# Designing a minibinder against Opisthorchis phosphoserine phosphatase

The target is phosphoserine phosphatase from Opisthorchis, or possibly one domain of it. The binding site centers on target strands that offer backbone hydrogen bonds, flanked by hydrophobic helix surfaces, aromatic side chains and some charged residues.

Target sequence: MRGAYSILNFPSRRVHWVGKDVVQRLQNSGLHVCLVSGGFYPLVEPVAKLLNVPLENVYCNQLLFRDDGAYLGFDDTAPTCRSDGKATVVDSLIRRFQTGVIIVGDGMTDAKACPPATFFIGFGGNADRPPVRAATPYFCTTMQELLELFRSVGLVL

The starting design is a 71-residue minibinder: MVVLIDFYPRKYYLEIKFNPENMNEEAIMFIKDFKAIYADDDDVNIEVDVYKDDDGNYVLRIYVKRKDDDD

Backbone model:
């Protein structure tokens, strides 16, 4: 009756580029913080919990299983299963919160989500990629610089 | 205002345990679906490794690694 397997996530190295302190400052200032990822919930959910981001603010991929554990497939309706799906996530956030979106990331897929995002801030503290640097005037490599960039695009922190 | 943070691990692997009696078709379907999710992303490599654990379970280890993060 029950499939005898589970999904276990053992990253060879955990890499969390966004600091808990930065997220907490954004939230304390009354801002909504959301996560987007091309990864799956077992990888993303512990990070969301660590950052105190509620799961309704997390956009990532989901594997589907029956109650007996048999694999059913993946949720192919999630925008994050497409390479251009971050723009779709941004559109949905604009509609949900009726406000602009700042996307922060280290990749060209993040840059391509602006527009519809109002700003793309490139973070190069983990991976500093020349095309990302060239894609935005807002580029940083430290959390302190990230805070200053948030202020320069108009956030009150 | 909403701040949307892209969380993307530079590389990771997933492990899935299969009961030997029920596993072959489901494991093949899972690998196929997992590769399909990343099929349009030329920057991503998918590697699959298979072994048995100490309890006799079949374990699939699937690595996801971005090509531009290879050093």
């Amino acid at each position: 009756m029950r499939g005898a397997y589970s999904i276990l996530n053992f990253p060879s190295r955990r890499v969390h580029w966004v600091g808990k302190d930065v997220v907490q400052r954004l939230q304390n200032s009354g801002l909504h913080v959301c996560l987007v990822s091309g990864g799956f919930y077992p990888l993303v959910e512990p990070v969301a919990k660590l950052l105190n981001v509620p799961l309704e603010n997390v956009y990532c991929n989901q594997l589907l299983f029956r109650d007996d554990g048999a694999y059913l497939g993946f949720d192919d309706t999630a925008p994050t299963c497409r390479s251009d799906g971050k723009a779709t996530v941004v559109d949905s956030l604009i509609r949900r919160f009726q406000t602009g979106v700042i996307i922060v990331g280290d990749g060209m897929t993040d840059a391509k989500a602006c527009p519809p995002a109002t700003f793309f801030i490139g973070f190069g503290g983990n991976a500093d990629r020349p095309p990302v640097r060239a894609a935005t005037p807002y580029f940083c490599t430290t959390m302190q610089e990230l805070l200053e960039l948030f202020r320069s695009v108009g956030l009150v922190l | 205002m909403v701040v949307l943070i892209d969380f993307y691990p530079r590389k990771y692997y997933l492990e899935i345990k299969f009961n030997p009696e029920n596993m072959n078709e489901e494991a093949i379907m899972f690998i196929k679906d997992f590769k399909a999710i990343y099929a349009d992303d030329d920057d991503v490599n998918i590697e699959v490794d298979v072994y048995k654990d100490d309890d006799g379970n079949y374990v699939l280890r699937i690595y996801v690694k971005r090509k531009d993060d290879d050093d």

All structures and binding effects here are computed rather than measured, so they may be mistaken. Each step makes one change to the working design, meaning the best design so far.

## Binder strands 1 and 2 and helix 1

Step 1 is D6E, in strand 1, and binding is expected to stay level with the starting design. Either acid forms a salt bridge with target K86 while lying near the like charges of target D106 and D110. Glutamate adds packing on K86 and a backbone hydrogen bond to target W17, but the mixed charge environment persists. D6 stays.

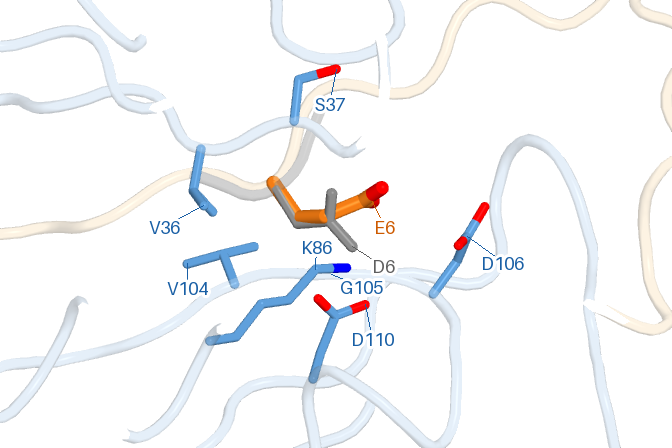
D6E near target V36, K86, D106 and D110, with the old side chain gray, the new one orange and target residues blue. Each close-up shows one of several predicted models, with close polar atoms joined by dashes; the text follows the consensus of the predictions, so the two can differ.

Step 2 makes I5M next door, with no real change in predicted binding. Isoleucine packs against target W17, V18 and L35, whereas methionine keeps only W17. Backbone pairing with target C34 and V36 survives, so a different large hydrophobe seems adequate. I5 is retained.

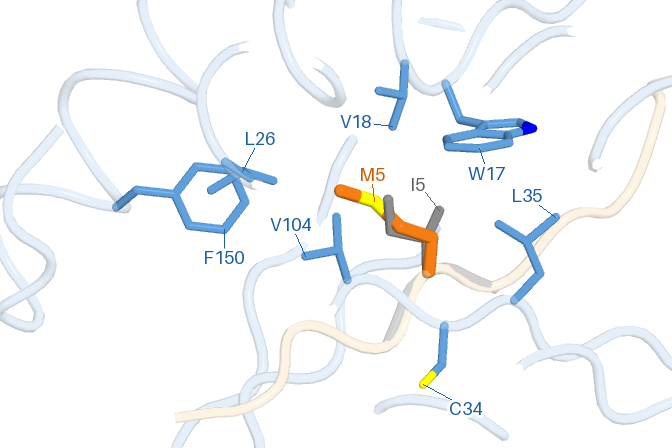
I5M among target W17, V18, C34 and L35.

Step 3 tries F18Y in strand 2, and this binder is predicted to bind about as strongly as the working design. Phenylalanine only grazes target A4, and tyrosine finds no lasting partner. Elsewhere, packing is both gained (binder Y13 on target L8, for example) and lost (binder L4 on target V89). The change is dropped.

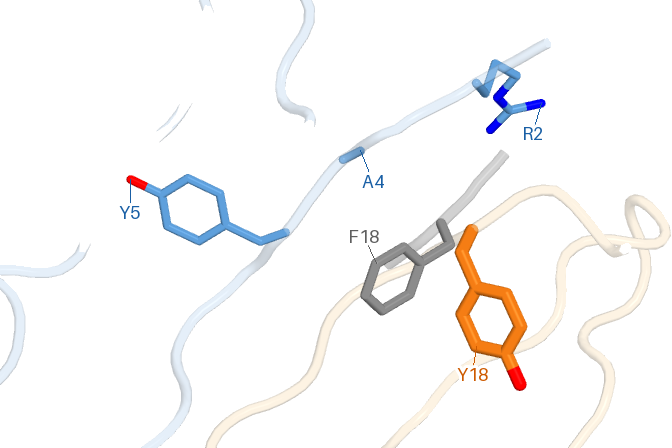
F18Y beside target R2, A4 and Y5.

Step 4 puts E26Y in helix 1, and the variant is modelled to associate about as readily as the working design. Glutamate brushes target A70 and Y71. The ring settles against A70, and binder D40 gains a hydrogen bond to target S83, but these additions apparently count for little. E26 stays.

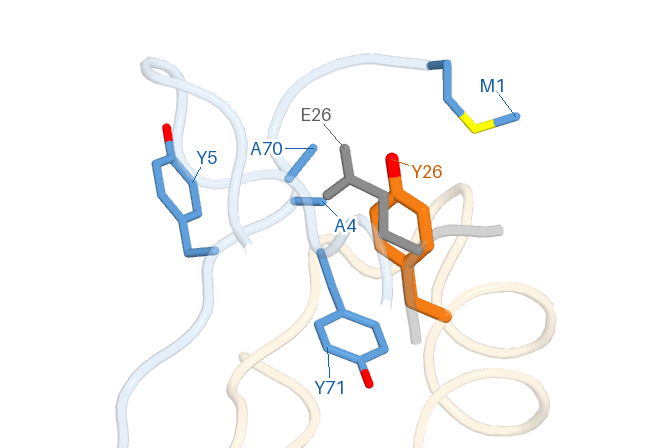
E26Y near target Y5, A70 and Y71.

In step 5, V2E in strand 1 makes a poorer predicted binder. Valine rests against target H32 and F97 while its backbone pairs with target G100 and I102. The variant cannot be placed reliably, so its contacts are unknown. The cost of burying a charge in a largely nonpolar spot is a plausible cause, and V2 is kept.

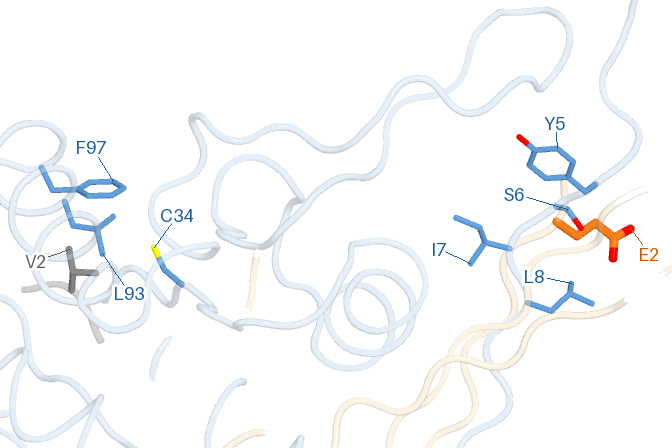
V2E laid onto the earlier design's pose, near target C34, L93 and F97.

With K11P in strand 2, step 6 is expected to leave binding level. Lysine skims target R13, and proline makes similarly faint contact with the target's own P11. Target R129 gains a salt bridge with binder D43 but also has the like charge of binder R10 nearby, effects that may cancel. K11 remains.

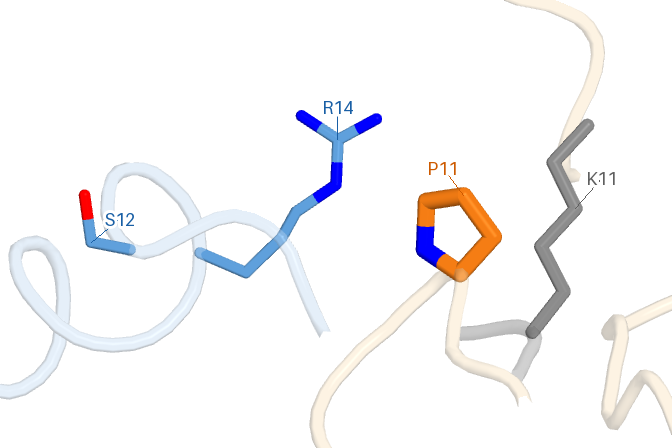
K11P beside target S12 and R14.

Step 7 is F30L in helix 1, and the predicted outcome is a gain in binding. Phenylalanine contacts target L63 and Y71, while leucine keeps only Y71. Elsewhere, binder K11 gains backbone pairing and packing with target F10, binder M1 reaches target V101, and binder D6 stops packing against target V36. The smaller side chain may let the binder seat better overall, since the local contacts alone do not explain the gain. F30L enters the working design.

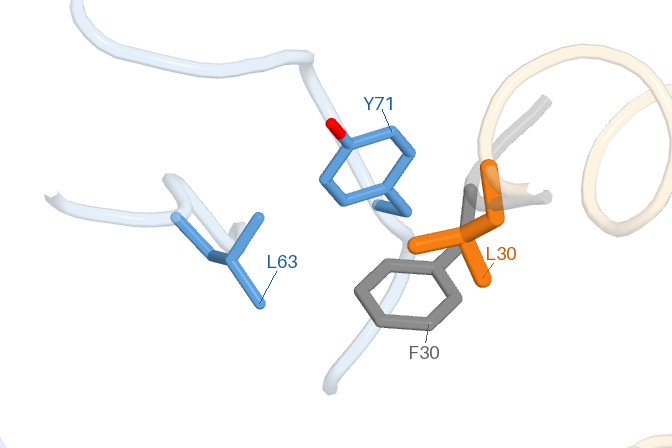
F30L next to target L63 and Y71.

## The binder's tail and strand 1

Step 8 tries D70S in the C-terminal tail, and computed binding is about as strong as before. Aspartate has no stable partner and serine merely brushes target N126, which suggests a peripheral position. D70 stays.

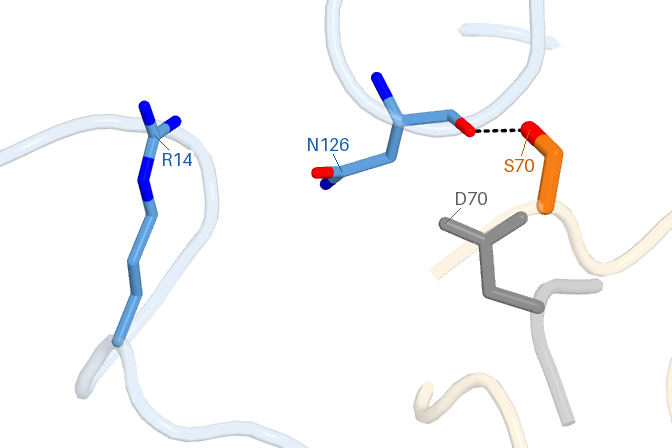
D70S near target R14 and N126.

Step 9 returns to strand 1 with L4M, modelled to associate about as readily as the working design. Methionine trades packing on target C34 and L35 for V89 and V90, while keeping V36, L93, I103 and the backbone pairing with I102 and V104. Binder D6 also regains target V36. This looks like an even exchange within a hydrophobic pocket, and L4 is kept.

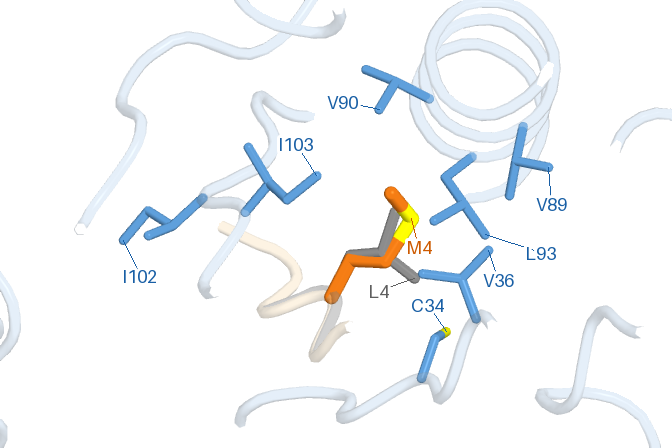
L4M among target V36, V89, V90, L93 and I103.

In step 10, I5A makes the design a poorer predicted binder. Alanine preserves backbone pairing with target C34 and V36 but loses the packing on target W17 and V18. Since methionine reaches W17 and is tolerated, the position seems to need nonpolar bulk as well as backbone hydrogen bonds. The change is discarded.

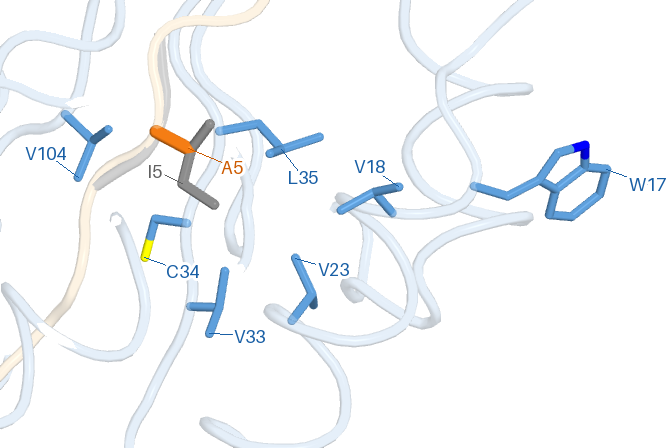
I5A with target W17, V18, C34 and L35.

With V3D in step 11, binding is expected to fall sharply. Valine packs against target L26 and F150 and pairs its backbone with target H32 and C34. Aspartate holds no consistent contact, and the binder adopts a different pose. A carboxylate is costly to strip of water and poorly suited to strands, and either could disrupt the pairing. V3 stays.

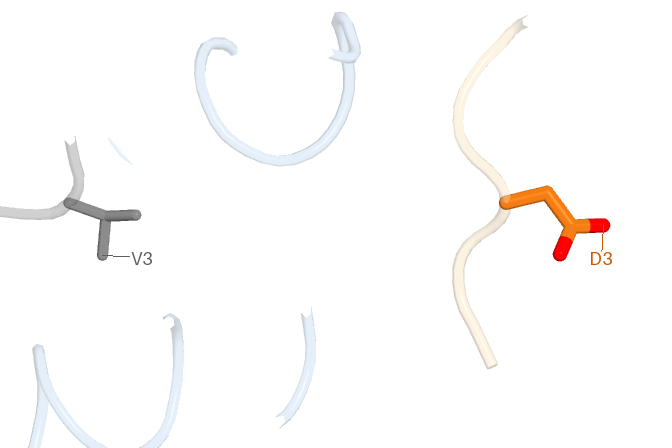
V3D with the old binder laid onto the new pose, where no target residue is close enough to draw.

## The loop after strand 1, helix 1 and strand 2

Step 12 makes R10K in the loop, with no real change in predicted binding. Both side chains lie against target R14, placing positive charges together. Lysine adds packing on target N126, and binder D43 meets target R129, but the charge pairing is the same. R10 is retained.

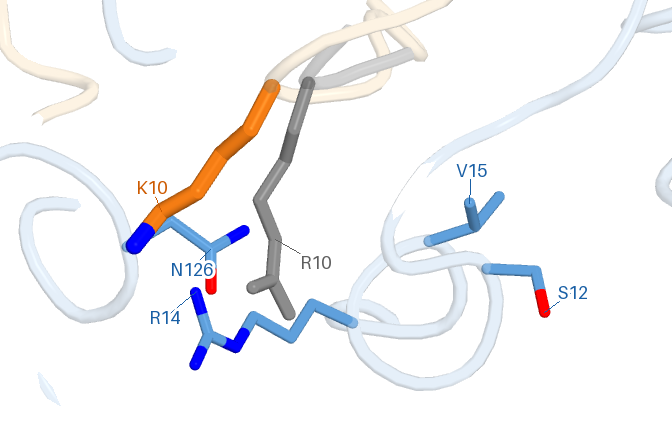
R10K near target S12, R14 and N126.

Step 13 tries M29K in helix 1, and this binder is predicted to match the working design. Methionine contacts target Y71 and L72. Lysine keeps Y71, presumably through its aliphatic stem, and binder D43 again meets target R129. The L72 contact appears dispensable, though M29 stays.

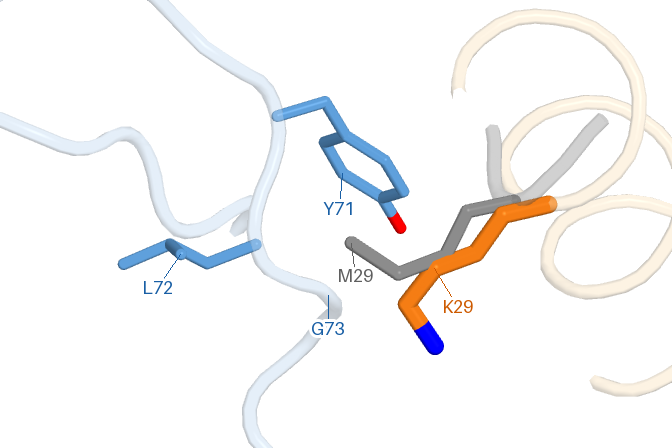
M29K beside target Y71, L72 and G73.

Step 14 places I37K farther along the helix, and the variant is modelled to associate far less readily. Isoleucine sits among target F40, F74 and C81. Lysine keeps F40, loses the others, packs against target G38 and hydrogen bonds to the backbone of target G38 and T80. Meanwhile, binder Y38 loses its own bond to target G38. The new polar contacts probably cannot repay the lost packing and the cost of a charge in this pocket. I37 is kept.

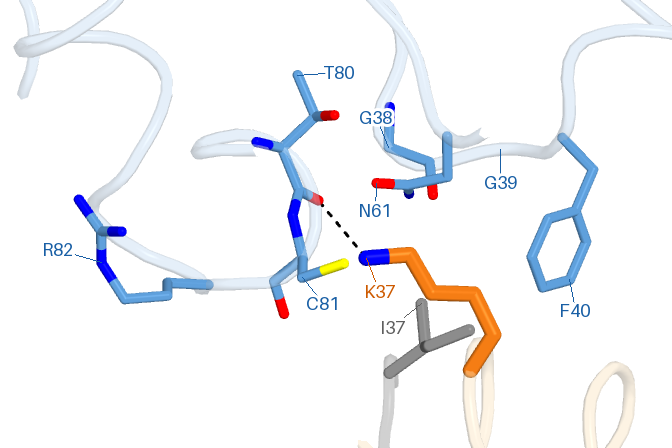
I37K among target G38, F40, T80 and C81.

In step 15, Y12F in strand 2 makes a better predicted binder. The ring keeps target I7, F40 and L43 and adds target G39. Removing the hydroxyl likely suits this nonpolar patch, where tyrosine shows no hydrogen bond to the target to offset its burial. Y12F joins F30L in the working design.

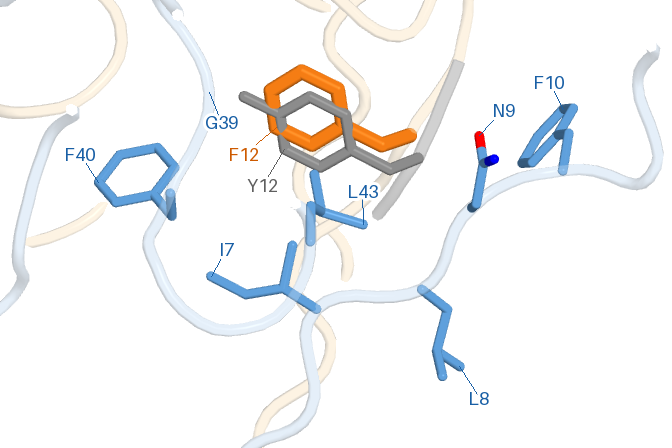
Y12F among target I7, G39, F40 and L43.

With D33R in helix 1, step 16 is expected to weaken binding. Aspartate hydrogen bonds to target Y71 and packs against it and target F74. Arginine keeps F74 but leaves Y71 for a salt bridge with target D76. Binder L14 and I16 gain packing, while binder F12 loses target G39 and F40, and binder L4 loses target V89. The new salt bridge apparently fails to cover these losses, so D33 stays.

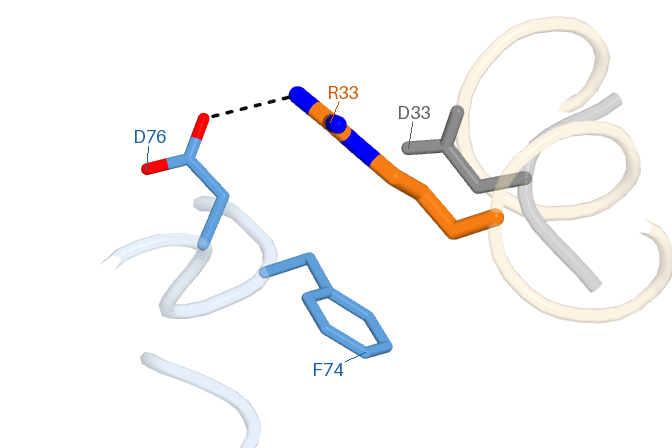
D33R near target F74 and D76, with the old binder laid onto the new pose.

## Strand 1 and its adjoining loop

Step 17 repeats L4M, now with Y12F present, and again brings no real change in predicted binding. Leucine already reaches target V89 here, so methionine adds only target V90 while giving up C34 and L35. The pocket seems to accept either hydrophobe, and L4 remains.

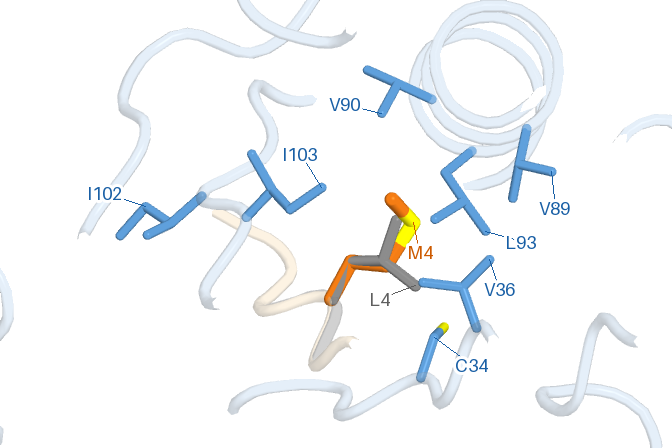
L4M with target C34, V36, V89, V90 and L93.

Step 18 tries R10A, and computed binding is about as strong as the working design's. Alanine gives up most contact with target R14 but also removes the neighboring like charge, and binder I5 loses target L35. Lost packing and relieved repulsion may balance, or the position may simply matter little. R10 stays.

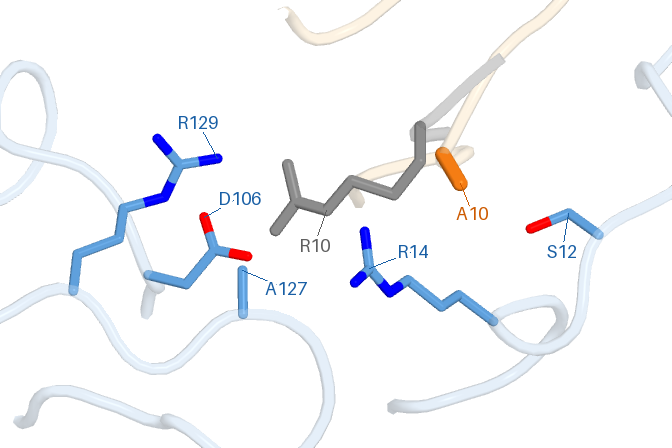
R10A near target S12, R14 and R129.

Step 19 makes Y8F in the same loop, and the variant is modelled to associate more readily. Tyrosine lies against target G38, and phenylalanine covers both G38 and G39. Glycines leave their backbone accessible, which may favor a plain ring lying close. Binder D40 also gains packing on target S83, and binder R10 leaves target R14, so the benefit need not be entirely local. Y8F is carried forward.

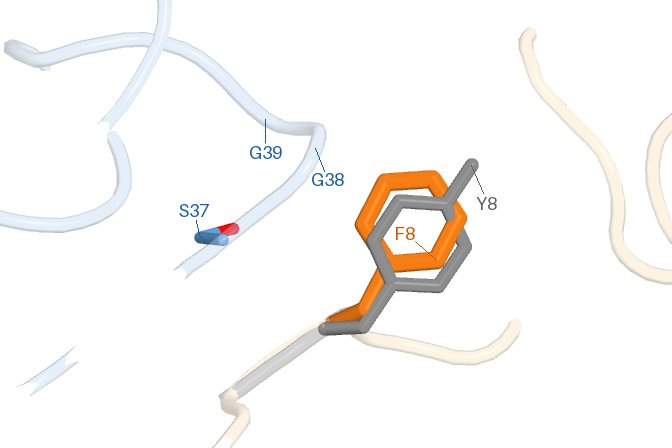
Y8F beside target S37, G38 and G39.

## The whole interface

The best design combines Y8F, Y12F and F30L. It is predicted to bind far better than the starting design, and its interface is modelled with confidence.

Final sequence: MVVLIDFFPRKFYLEIKFNPENMNEEAIMLIKDFKAIYADDDDVNIEVDVYKDDDGNYVLRIYVKRKDDDD

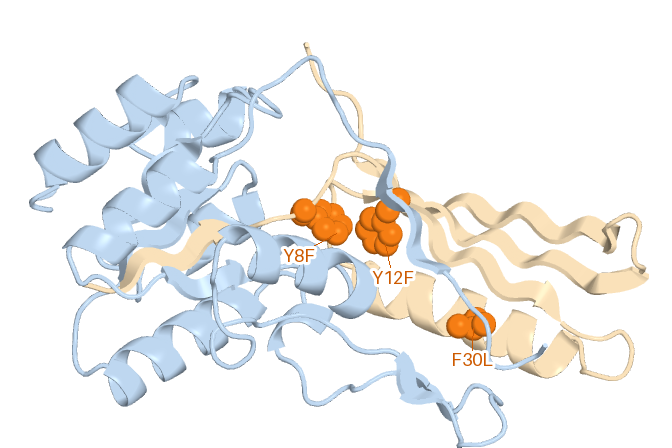
The final complex, with the target pale blue, the binder pale orange and the side chains changed by Y8F, Y12F and F30L as orange spheres.

The predictions favor a binder whose first strand pairs with the target backbone on both sides, along H32 to V36 and G100 to V104, and carries hydrophobic side chains. That means valine at binder positions 2 and 3, leucine or methionine at 4, and isoleucine or methionine at 5. Avoid acids at 2 and 3, and avoid trimming 5 to alanine. Position 6, beside target K86, accepts either acid.

Around target G38 to F40, the predictions prefer phenylalanine to tyrosine at binder positions 8 and 12. On binder helix 1, they favor leucine over phenylalanine at 30, an aspartate at 33 that can hydrogen bond to target Y71, and a hydrophobe such as isoleucine at 37. Avoid arginine at 33 and lysine at 37, even though each makes new polar contacts. The changes tried at binder positions 10, 11, 18, 26, 29 and 70 make little predicted difference, so the priority is to preserve the strand pairing and fit nonpolar side chains closely to the surfaces around it.